# Building a nanobody against a four-helix bundle, one mutation at a time

The target is a four helix bundle protein from the bacterium Candidatus Firestonebacteria. The binder is a nanobody, a small single-domain antibody with three binding loops, CDR1 to CDR3. Residues are numbered sequentially along each chain as shown.

Target sequence: MKAERFEDLNIYKEARVLAKDIYEISRLPGFEKDFYLVGQIRRSAVSIMSNIAEGFERKGDKEFSQFLFIAKGSCGELRAQMDIIMDQGYVKDAPYKSIRNKSEKLNSMISNLIKYLRVK

Starting nanobody: QVQLQESGGGLVQPGGSLRLSCAASGSTEPFDVMGWYRQDPGKGRELVALILFGGSTMYAGSVKGRFTISRDNAKNTVYLEMSSLKPEDTAVYYCNAANLYPSDDLPIFWGQGTQVTVSS

Co-folded model of the target and the binder:
Amino acid sequence: MKAERFEDLNIYKEARVLAKDIYEISRLPGFEKDFYLVGQIRRSAVSIMSNIAEGFERKGDKEFSQFLFIAKGSCGELRAQMDIIMDQGYVKDAPYKSIRNKSEKLNSMISNLIKYLRVK
Amino acid sequence: QVQLQESGGGLVQPGGSLRLSCAASGSTEPFDVMGWYRQDPGKGRELVALILFGGSTMYAGSVKGRFTISRDNAKNTVYLEMSSLKPEDTAVYYCNAANLYPSDDLPIFWGQGTQVTVSS
Repeated sequence: MKAERFEDLNIYKEARVLAKDIYEISRLPGFEKDFYLVGQIRRSAVSIMSNIAEGFERKGDKEFSQFLFIAKGSCGELRAQMDIIMDQGYVKDAPYKSIRNKSEKLNSMISNLIKYLRVK
Repeated sequence: QVQLQESGGGLVQPGGSLRLSCAASGSTEPFDVMGWYRQDPGKGRELVALILFGGSTMYAGSVKGRFTISRDNAKNTVYLEMSSLKPEDTAVYYCNAANLYPSDDLPIFWGQGTQVTVSS
């Protein structure tokens, strides 16, 4: 018996990688002591994953699209927070660019799935 | 040039079964998503089912439990097993395929459609 699972979605896998990167950088010396910003960016990363999973589990194309829009919003929030993190000097240029690129890639993939779901 | 070719439509009595097939040619890679849409005269197309490269599926609420989508990635072919057919399932069924690359474009390739008629 094969079951449908959100864990197999490419957008979920990408969100999981992004969340792993966020948890890693948020443990860096200096950054880890900014409890508010650590909490905010971890929440944004988890929100992307959570909304993809919840939207998928509702099993409706309209509901999935609505949750994907929320996940897309969380991608934008995370990108903005990364700019703050970089401006505070908490991360170096290479990790900053890597995470920002992953968030942009994920945002584009989510957008294309939304477009597909809304084809008439 | 990508081309999609549907087969398997026809006339069936209520409660009957049909199996639709759609083969994609002109692409060397499996598509990220393949799906089936259906259309009543004078209306837009509506999603019936989709299947992602990894095997994850979604169904319209009106067909869940009665229809099964599957794909053969090696053949670039998507199938729709339709059972317990109702007069409301009468429509032209279109297959489609797309790649969900992180880009602004989402080219969706469509088949020409196959008629399914459920009539007593």

The site is a mixed surface. The target offers greasy and aromatic residues (L9, F56, F64, L113, Y116, V119), acidic ones (E4, D8, D61) and lysines (K105, K115, K120). In the starting model, the binder's CDR2 sits over L9, F56 and F64, while its CDR3 runs along the helix from K105 to Y116. V33 and G35 in CDR1 and Y37 in the framework gather around Y116.

Both the structures and the binding effects here are computed, not measured, and may be mistaken. Each step changes the current lead, and its mutations are carried forward only if the result is predicted to beat that lead.

## 1. L52G+S56R

This step changed two CDR2 residues, L52G+S56R, and was computed to be neutral, so the starting design stayed the current lead. L52 had packed against the target's L9, and S56 had hydrogen-bonded to the backbone of R5 while touching L9 and F56. In the variant the binder sat differently: R56 rested on the target's V119, and G52 made only slight contact there. Because the whole pose moved, the result says little about either position alone.

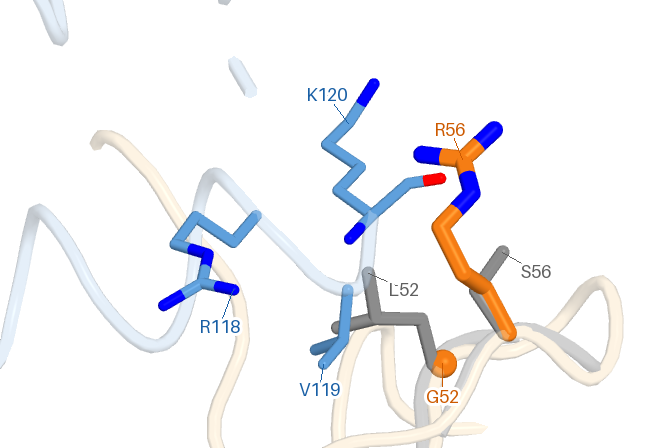
L52G+S56R, with the old binder laid onto the new pose, near the target's R118, V119 and K120; old side chains are gray, new ones orange and target residues blue. Here and below, any dashes link polar atoms that lie close in one sampled model; the text follows the consensus of the predictions, so the two can differ.

## 2. G35R+N96L

Next came G35R in CDR1 with N96L in CDR3, a pair computed to be unfavorable; it was dropped. Both positions face the target's Y116. G35 had made a hydrogen bond to it through its backbone, and N96 had both bonded to it and packed against it. The model gave no reliable placement for the variant. A likely reason is that arginine is far bulkier than glycine, but the pair was not separated, so the loss of N96 may matter as much.

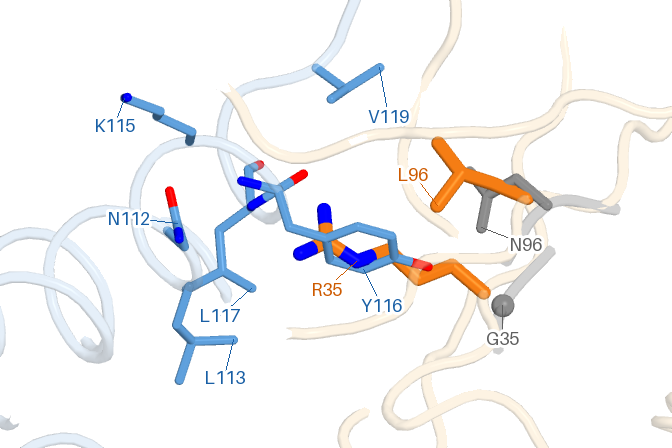
G35R+N96L laid onto the earlier design's pose, with the target's N112, L113, K115, Y116, L117 and V119.

## 3. S56P+Y101W

S56P in CDR2 and Y101W in CDR3 were tried together and computed to be strongly favorable, and the pair became the current lead. P56 gave up the hydrogen bond to R5 but packed against the target's D8, L9 and F56. Y101 had offered a backbone hydrogen bond to N112; W101 instead laid its side chain against K105, S108 and M109. Extra nonpolar and aromatic contact probably helped, though the share owed to each mutation is unknown.

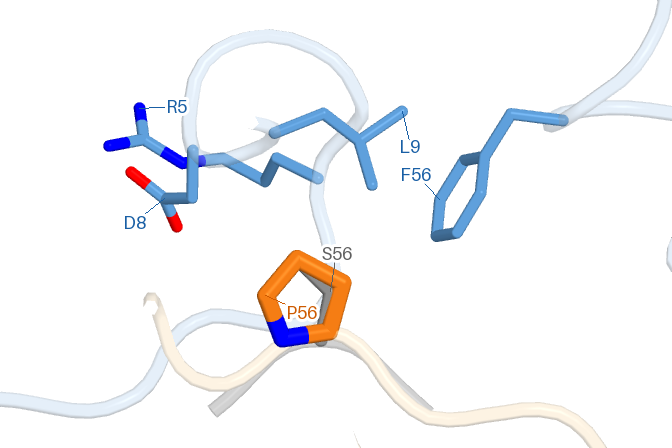
S56P beside the target's R5, D8, L9 and F56.

## 4. D104P

The single CDR3 mutation D104P was computed to be favorable and joined the current lead. D104 had hydrogen-bonded to the target's S108 through its side chain and to K115 through its backbone. P104 kept only the backbone bond, so the contacts alone do not account for the gain. Proline is rigid, and one possibility is that it steadies the loop.

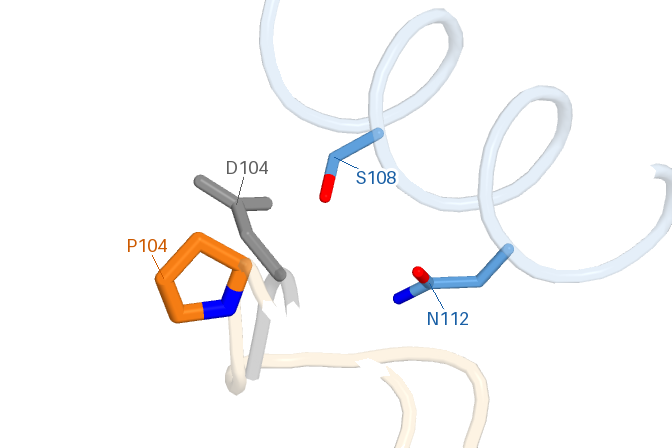
D104P beside the target's S108 and N112.

## 5. G35E+G55E

Two glycines were replaced, G35E in CDR1 and G55E in CDR2, and the pair was computed to be strongly unfavorable. The current lead was unchanged. G35 had its backbone hydrogen bond to the target's Y116, while G55 only grazed K2. No dependable pose emerged for the variant. Glutamate's added bulk at position 35, close to Y116, is a plausible cause, but G55E cannot be ruled out.

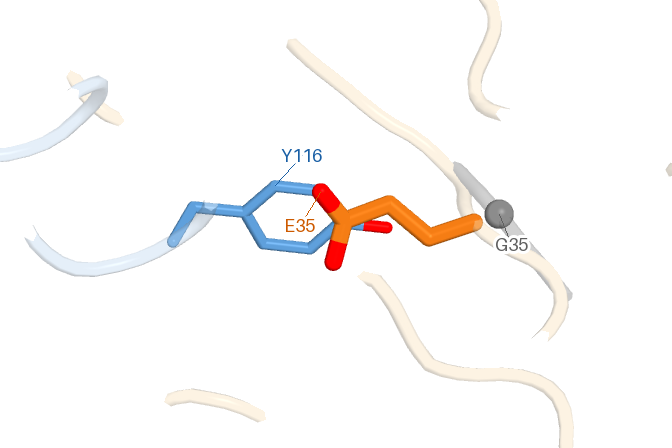
G35E laid onto the earlier design's pose, with the target's Y116.

## 6. T57E+N99D

T57E in CDR2 and N99D in CDR3 were computed to be unfavorable together, and neither was kept. T57 had hydrogen-bonded to the target's E4. E57 formed a salt bridge with K2 instead, but also placed its negative charge near that of E4, a repulsion that may have offset the gain. N99, which had touched N112 only lightly, lost steady contact as D99. Elsewhere, the binder's I108 no longer packed against Y116. The two mutations' effects cannot be told apart.

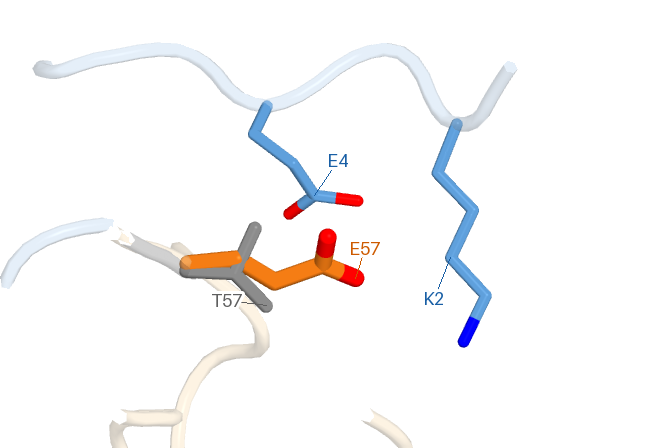
T57E beside the target's K2 and E4.

## 7. L100P

In CDR3, L100P was computed to be strongly unfavorable, so L100 stayed. This leucine had packed against the target's M109, N112 and L113, and its backbone had hydrogen-bonded to N112. With proline there, the model found no trustworthy pose. Proline's smaller, stiffer side chain is probably a poor substitute for leucine in this greasy contact.

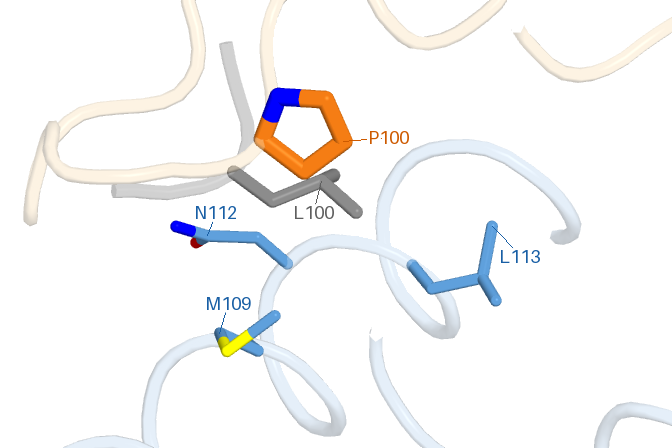
L100P beside the target's M109, N112 and L113.

## 8. T57Y

T57Y, a second change at this CDR2 position, was computed to be strongly unfavorable and was set aside. Y57 gained packing on the target's F56, K59 and F64, and its hydrogen bond to E4 now came from the backbone rather than the side chain. Meanwhile the binder's Y37 lost its bond and packing to Y116, and L47 lost its contact with D61. Tyrosine is much larger than threonine, and fitting it in may have cost those contacts.

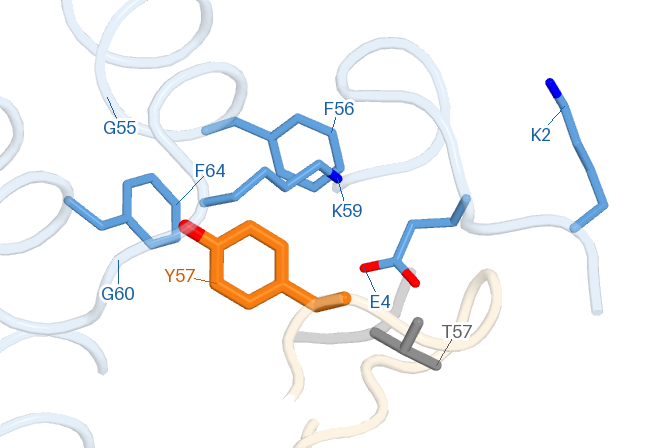
T57Y among the target's K2, E4, G55, F56, K59, G60 and F64.

## 9. P56F

P56F tested a large aromatic in CDR2 and was computed to be unfavorable; the current lead kept its proline. F56 of the binder still packed against the target's L9 and F56 and gained F64, but lost D8. The binder's M58 also picked up D61 and L117, while I108 lost Y116. Phenylalanine's extra size may have disturbed a fit that compact proline allowed, since more greasy contact locally brought no predicted benefit.

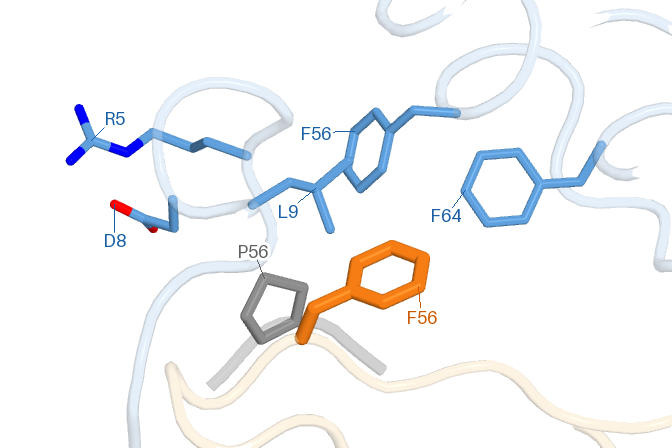
P56F beside the target's R5, D8, L9, F56 and F64.

## 10. P56K

The same position then received lysine, and P56K was computed to be strongly unfavorable, leaving the current lead as it was. K56 kept contact with the target's F56 and reached Y12, but lost D8 and L9. M58 gained D61, yet the neighboring T57 lost its hydrogen bond to E4. A long, charged side chain is probably a poor match for the greasy surface that P56 covered.

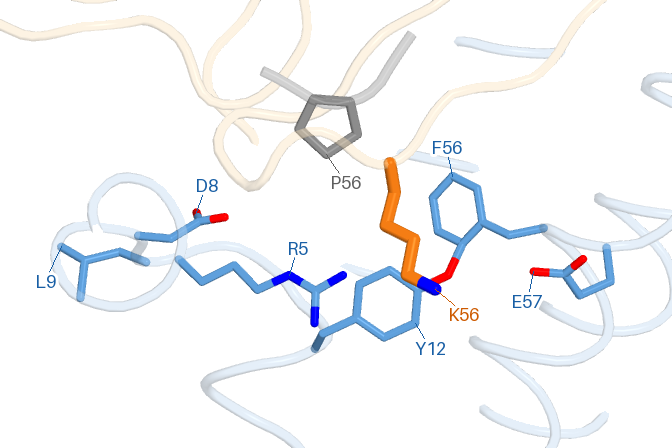
P56K among the target's R5, D8, L9, Y12, F56 and E57.

## 11. V33W

In CDR1, V33W was computed to be strongly unfavorable and was not carried forward. V33 had packed against the target's Y116. The model could not place the tryptophan variant with any confidence. Tryptophan is far larger than valine, and there is likely too little room for it beside Y116.

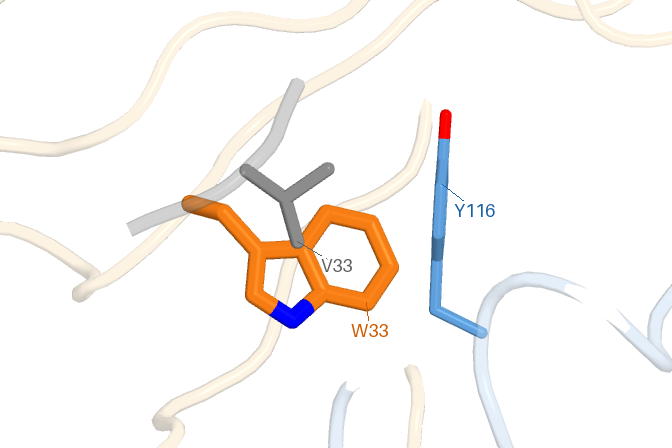
V33W beside the target's Y116.

## 12. E29R

E29R, also in CDR1, was computed to be favorable and became part of the current lead. Neither E29 nor R29 made steady contact with the target. The mutation swaps a negative charge for a positive one, but nothing in the contacts explains the predicted gain.

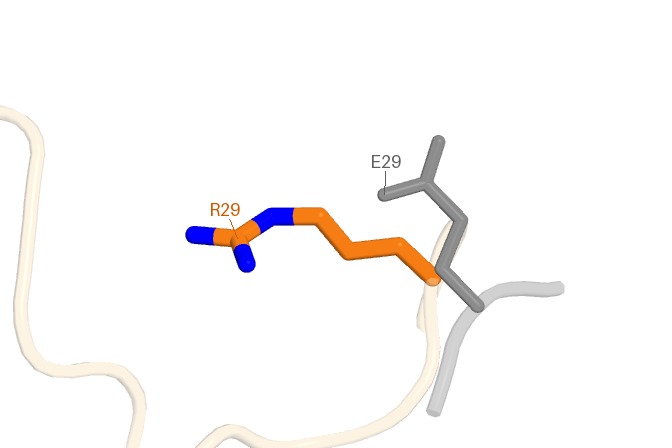
E29R, with no target residue close enough to be drawn.

## 13. G35A

G35A made the smallest possible addition to this CDR1 glycine and was computed to be strongly unfavorable, so G35 remained. A35 packed against the target's Y116 in place of the backbone hydrogen bond. The binder's Y37 lost its bond and packing to Y116, and L47 lost D61; new contacts from M58 and A98 did not compensate. Even one methyl group seems to be too much here.

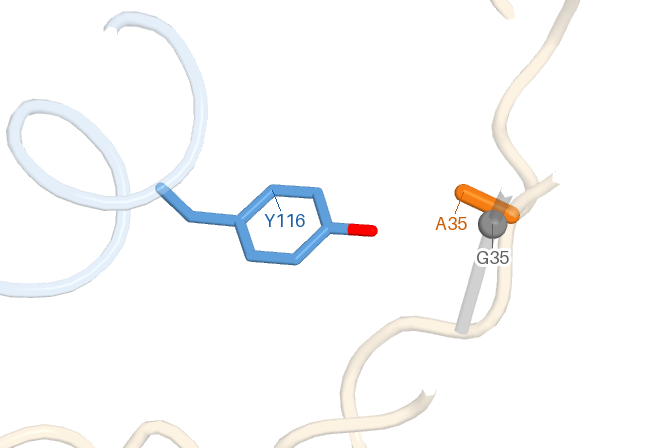
G35A beside the target's Y116.

## 14. F53L+D105R

F53L in CDR2 and D105R in CDR3 were computed to be unfavorable as a pair and were dropped. F53 had only brushed the target's N10, and L53 did the same. D105 had held a salt bridge with K115; R105 has the same charge as that lysine and only skimmed N112. Lost attraction to K115 is a likely cause, though F53L was never tested alone. Hydrogen bonds from L100 to M109 and from L106 to N112 also vanished.

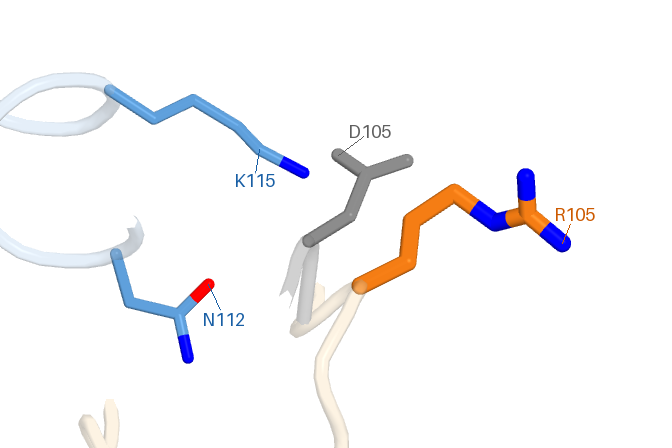
D105R beside the target's N112 and K115.

## 15. P104D

P104D put the original aspartate back into CDR3 and was computed to be strongly unfavorable, so the proline stayed. P104 had packed against the target's S108, which D104 touched only lightly. L106 gained packing on K115 and Y116, but D105 lost its salt bridge with K115, and L100 and L106 lost backbone hydrogen bonds to M109 and N112. This agrees with the earlier D104P step and fits the idea that proline helps hold the loop in place.

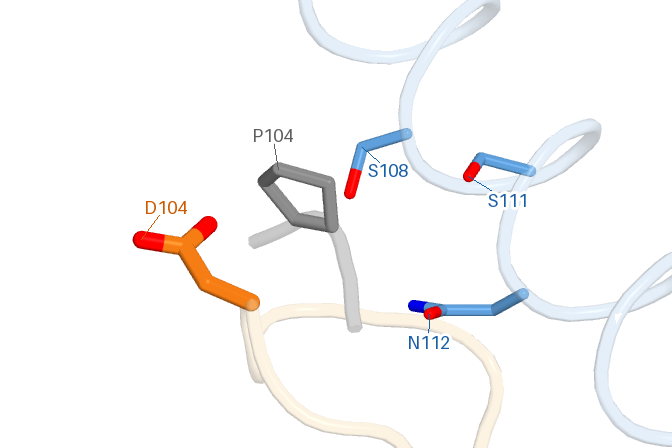
P104D beside the target's S108, S111 and N112.

## 16. L52F

L52F in CDR2 was computed to be favorable and was added to the current lead. L52 had made only light contact with the target's L9 and L113, whereas F52 packed against both. Phenylalanine's larger aromatic side chain probably covers this greasy spot better.

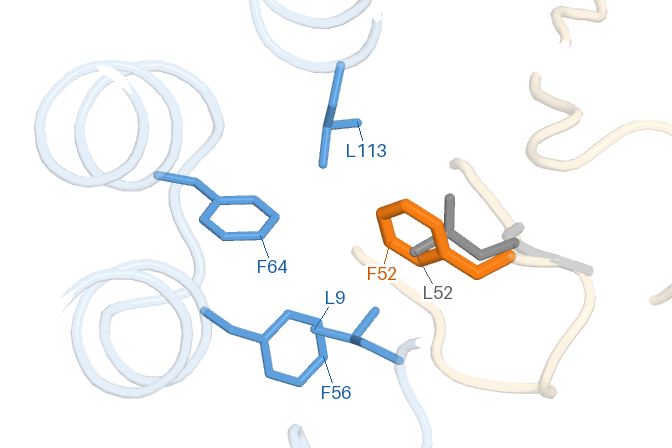
L52F beside the target's L9, F56, F64 and L113.

## 17. Y59Q

Y59Q, at the edge of CDR2, was computed to be neutral, so Y59 was retained. Y59 had lightly touched the target's E4 and K59, and Q59 kept only the faint contact with K59. With so little contact to begin with, there was probably little to lose.

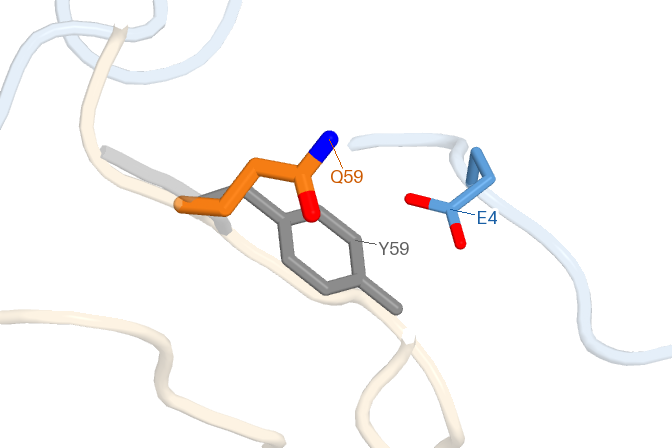
Y59Q beside the target's E4.

## The final design

The overall best is the lead from step 16, carrying E29R, L52F, S56P, Y101W and D104P. It is predicted to bind far better than the starting nanobody.

Final nanobody: QVQLQESGGGLVQPGGSLRLSCAASGSTRPFDVMGWYRQDPGKGRELVALIFFGGPTMYAGSVKGRFTISRDNAKNTVYLEMSSLKPEDTAVYYCNAANLWPSPDLPIFWGQGTQVTVSS

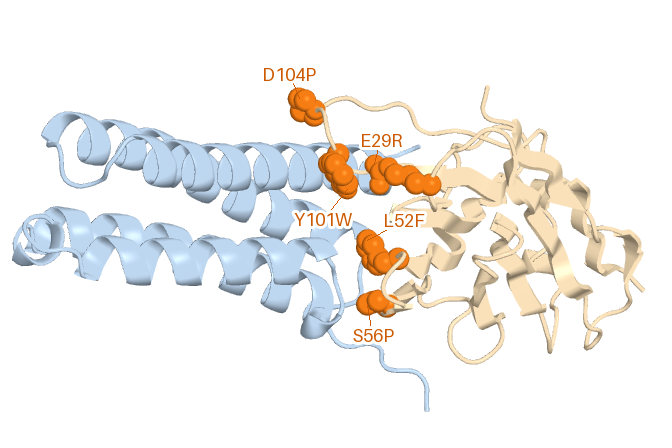
The whole final complex, with the target pale blue, the binder pale orange and the side chains that differ from the start shown as orange spheres.

## What this target wants from a binder

Around the target's Y116, the predictions favor small residues. G35 should stay glycine: alanine alone was computed to be strongly unfavorable, and both pairs containing a larger residue there also fell short. V33 should not become tryptophan.

Over L9, F56 and L113, they favor greasy side chains of the right size. Phenylalanine suits position 52, while position 56 prefers compact proline to phenylalanine or lysine. Threonine at 57, bonded to E4, is the safest choice: tyrosine did badly, and glutamate did so in a pair.

Along the helix from K105 to Y116, L100 should remain leucine, and proline is favored over aspartate at 104. W101 looks useful against K105 and M109, but it was tested only alongside S56P. An acidic residue at 105 suits K115, and arginine is best avoided there, with the caveat that it was tried only with F53L.

The benefit of R29 is predicted but unexplained, so it is a weaker guide to other designs. Overall, the predictions favor filling the greasy spots without crowding Y116, and matching the target's charges with opposite ones.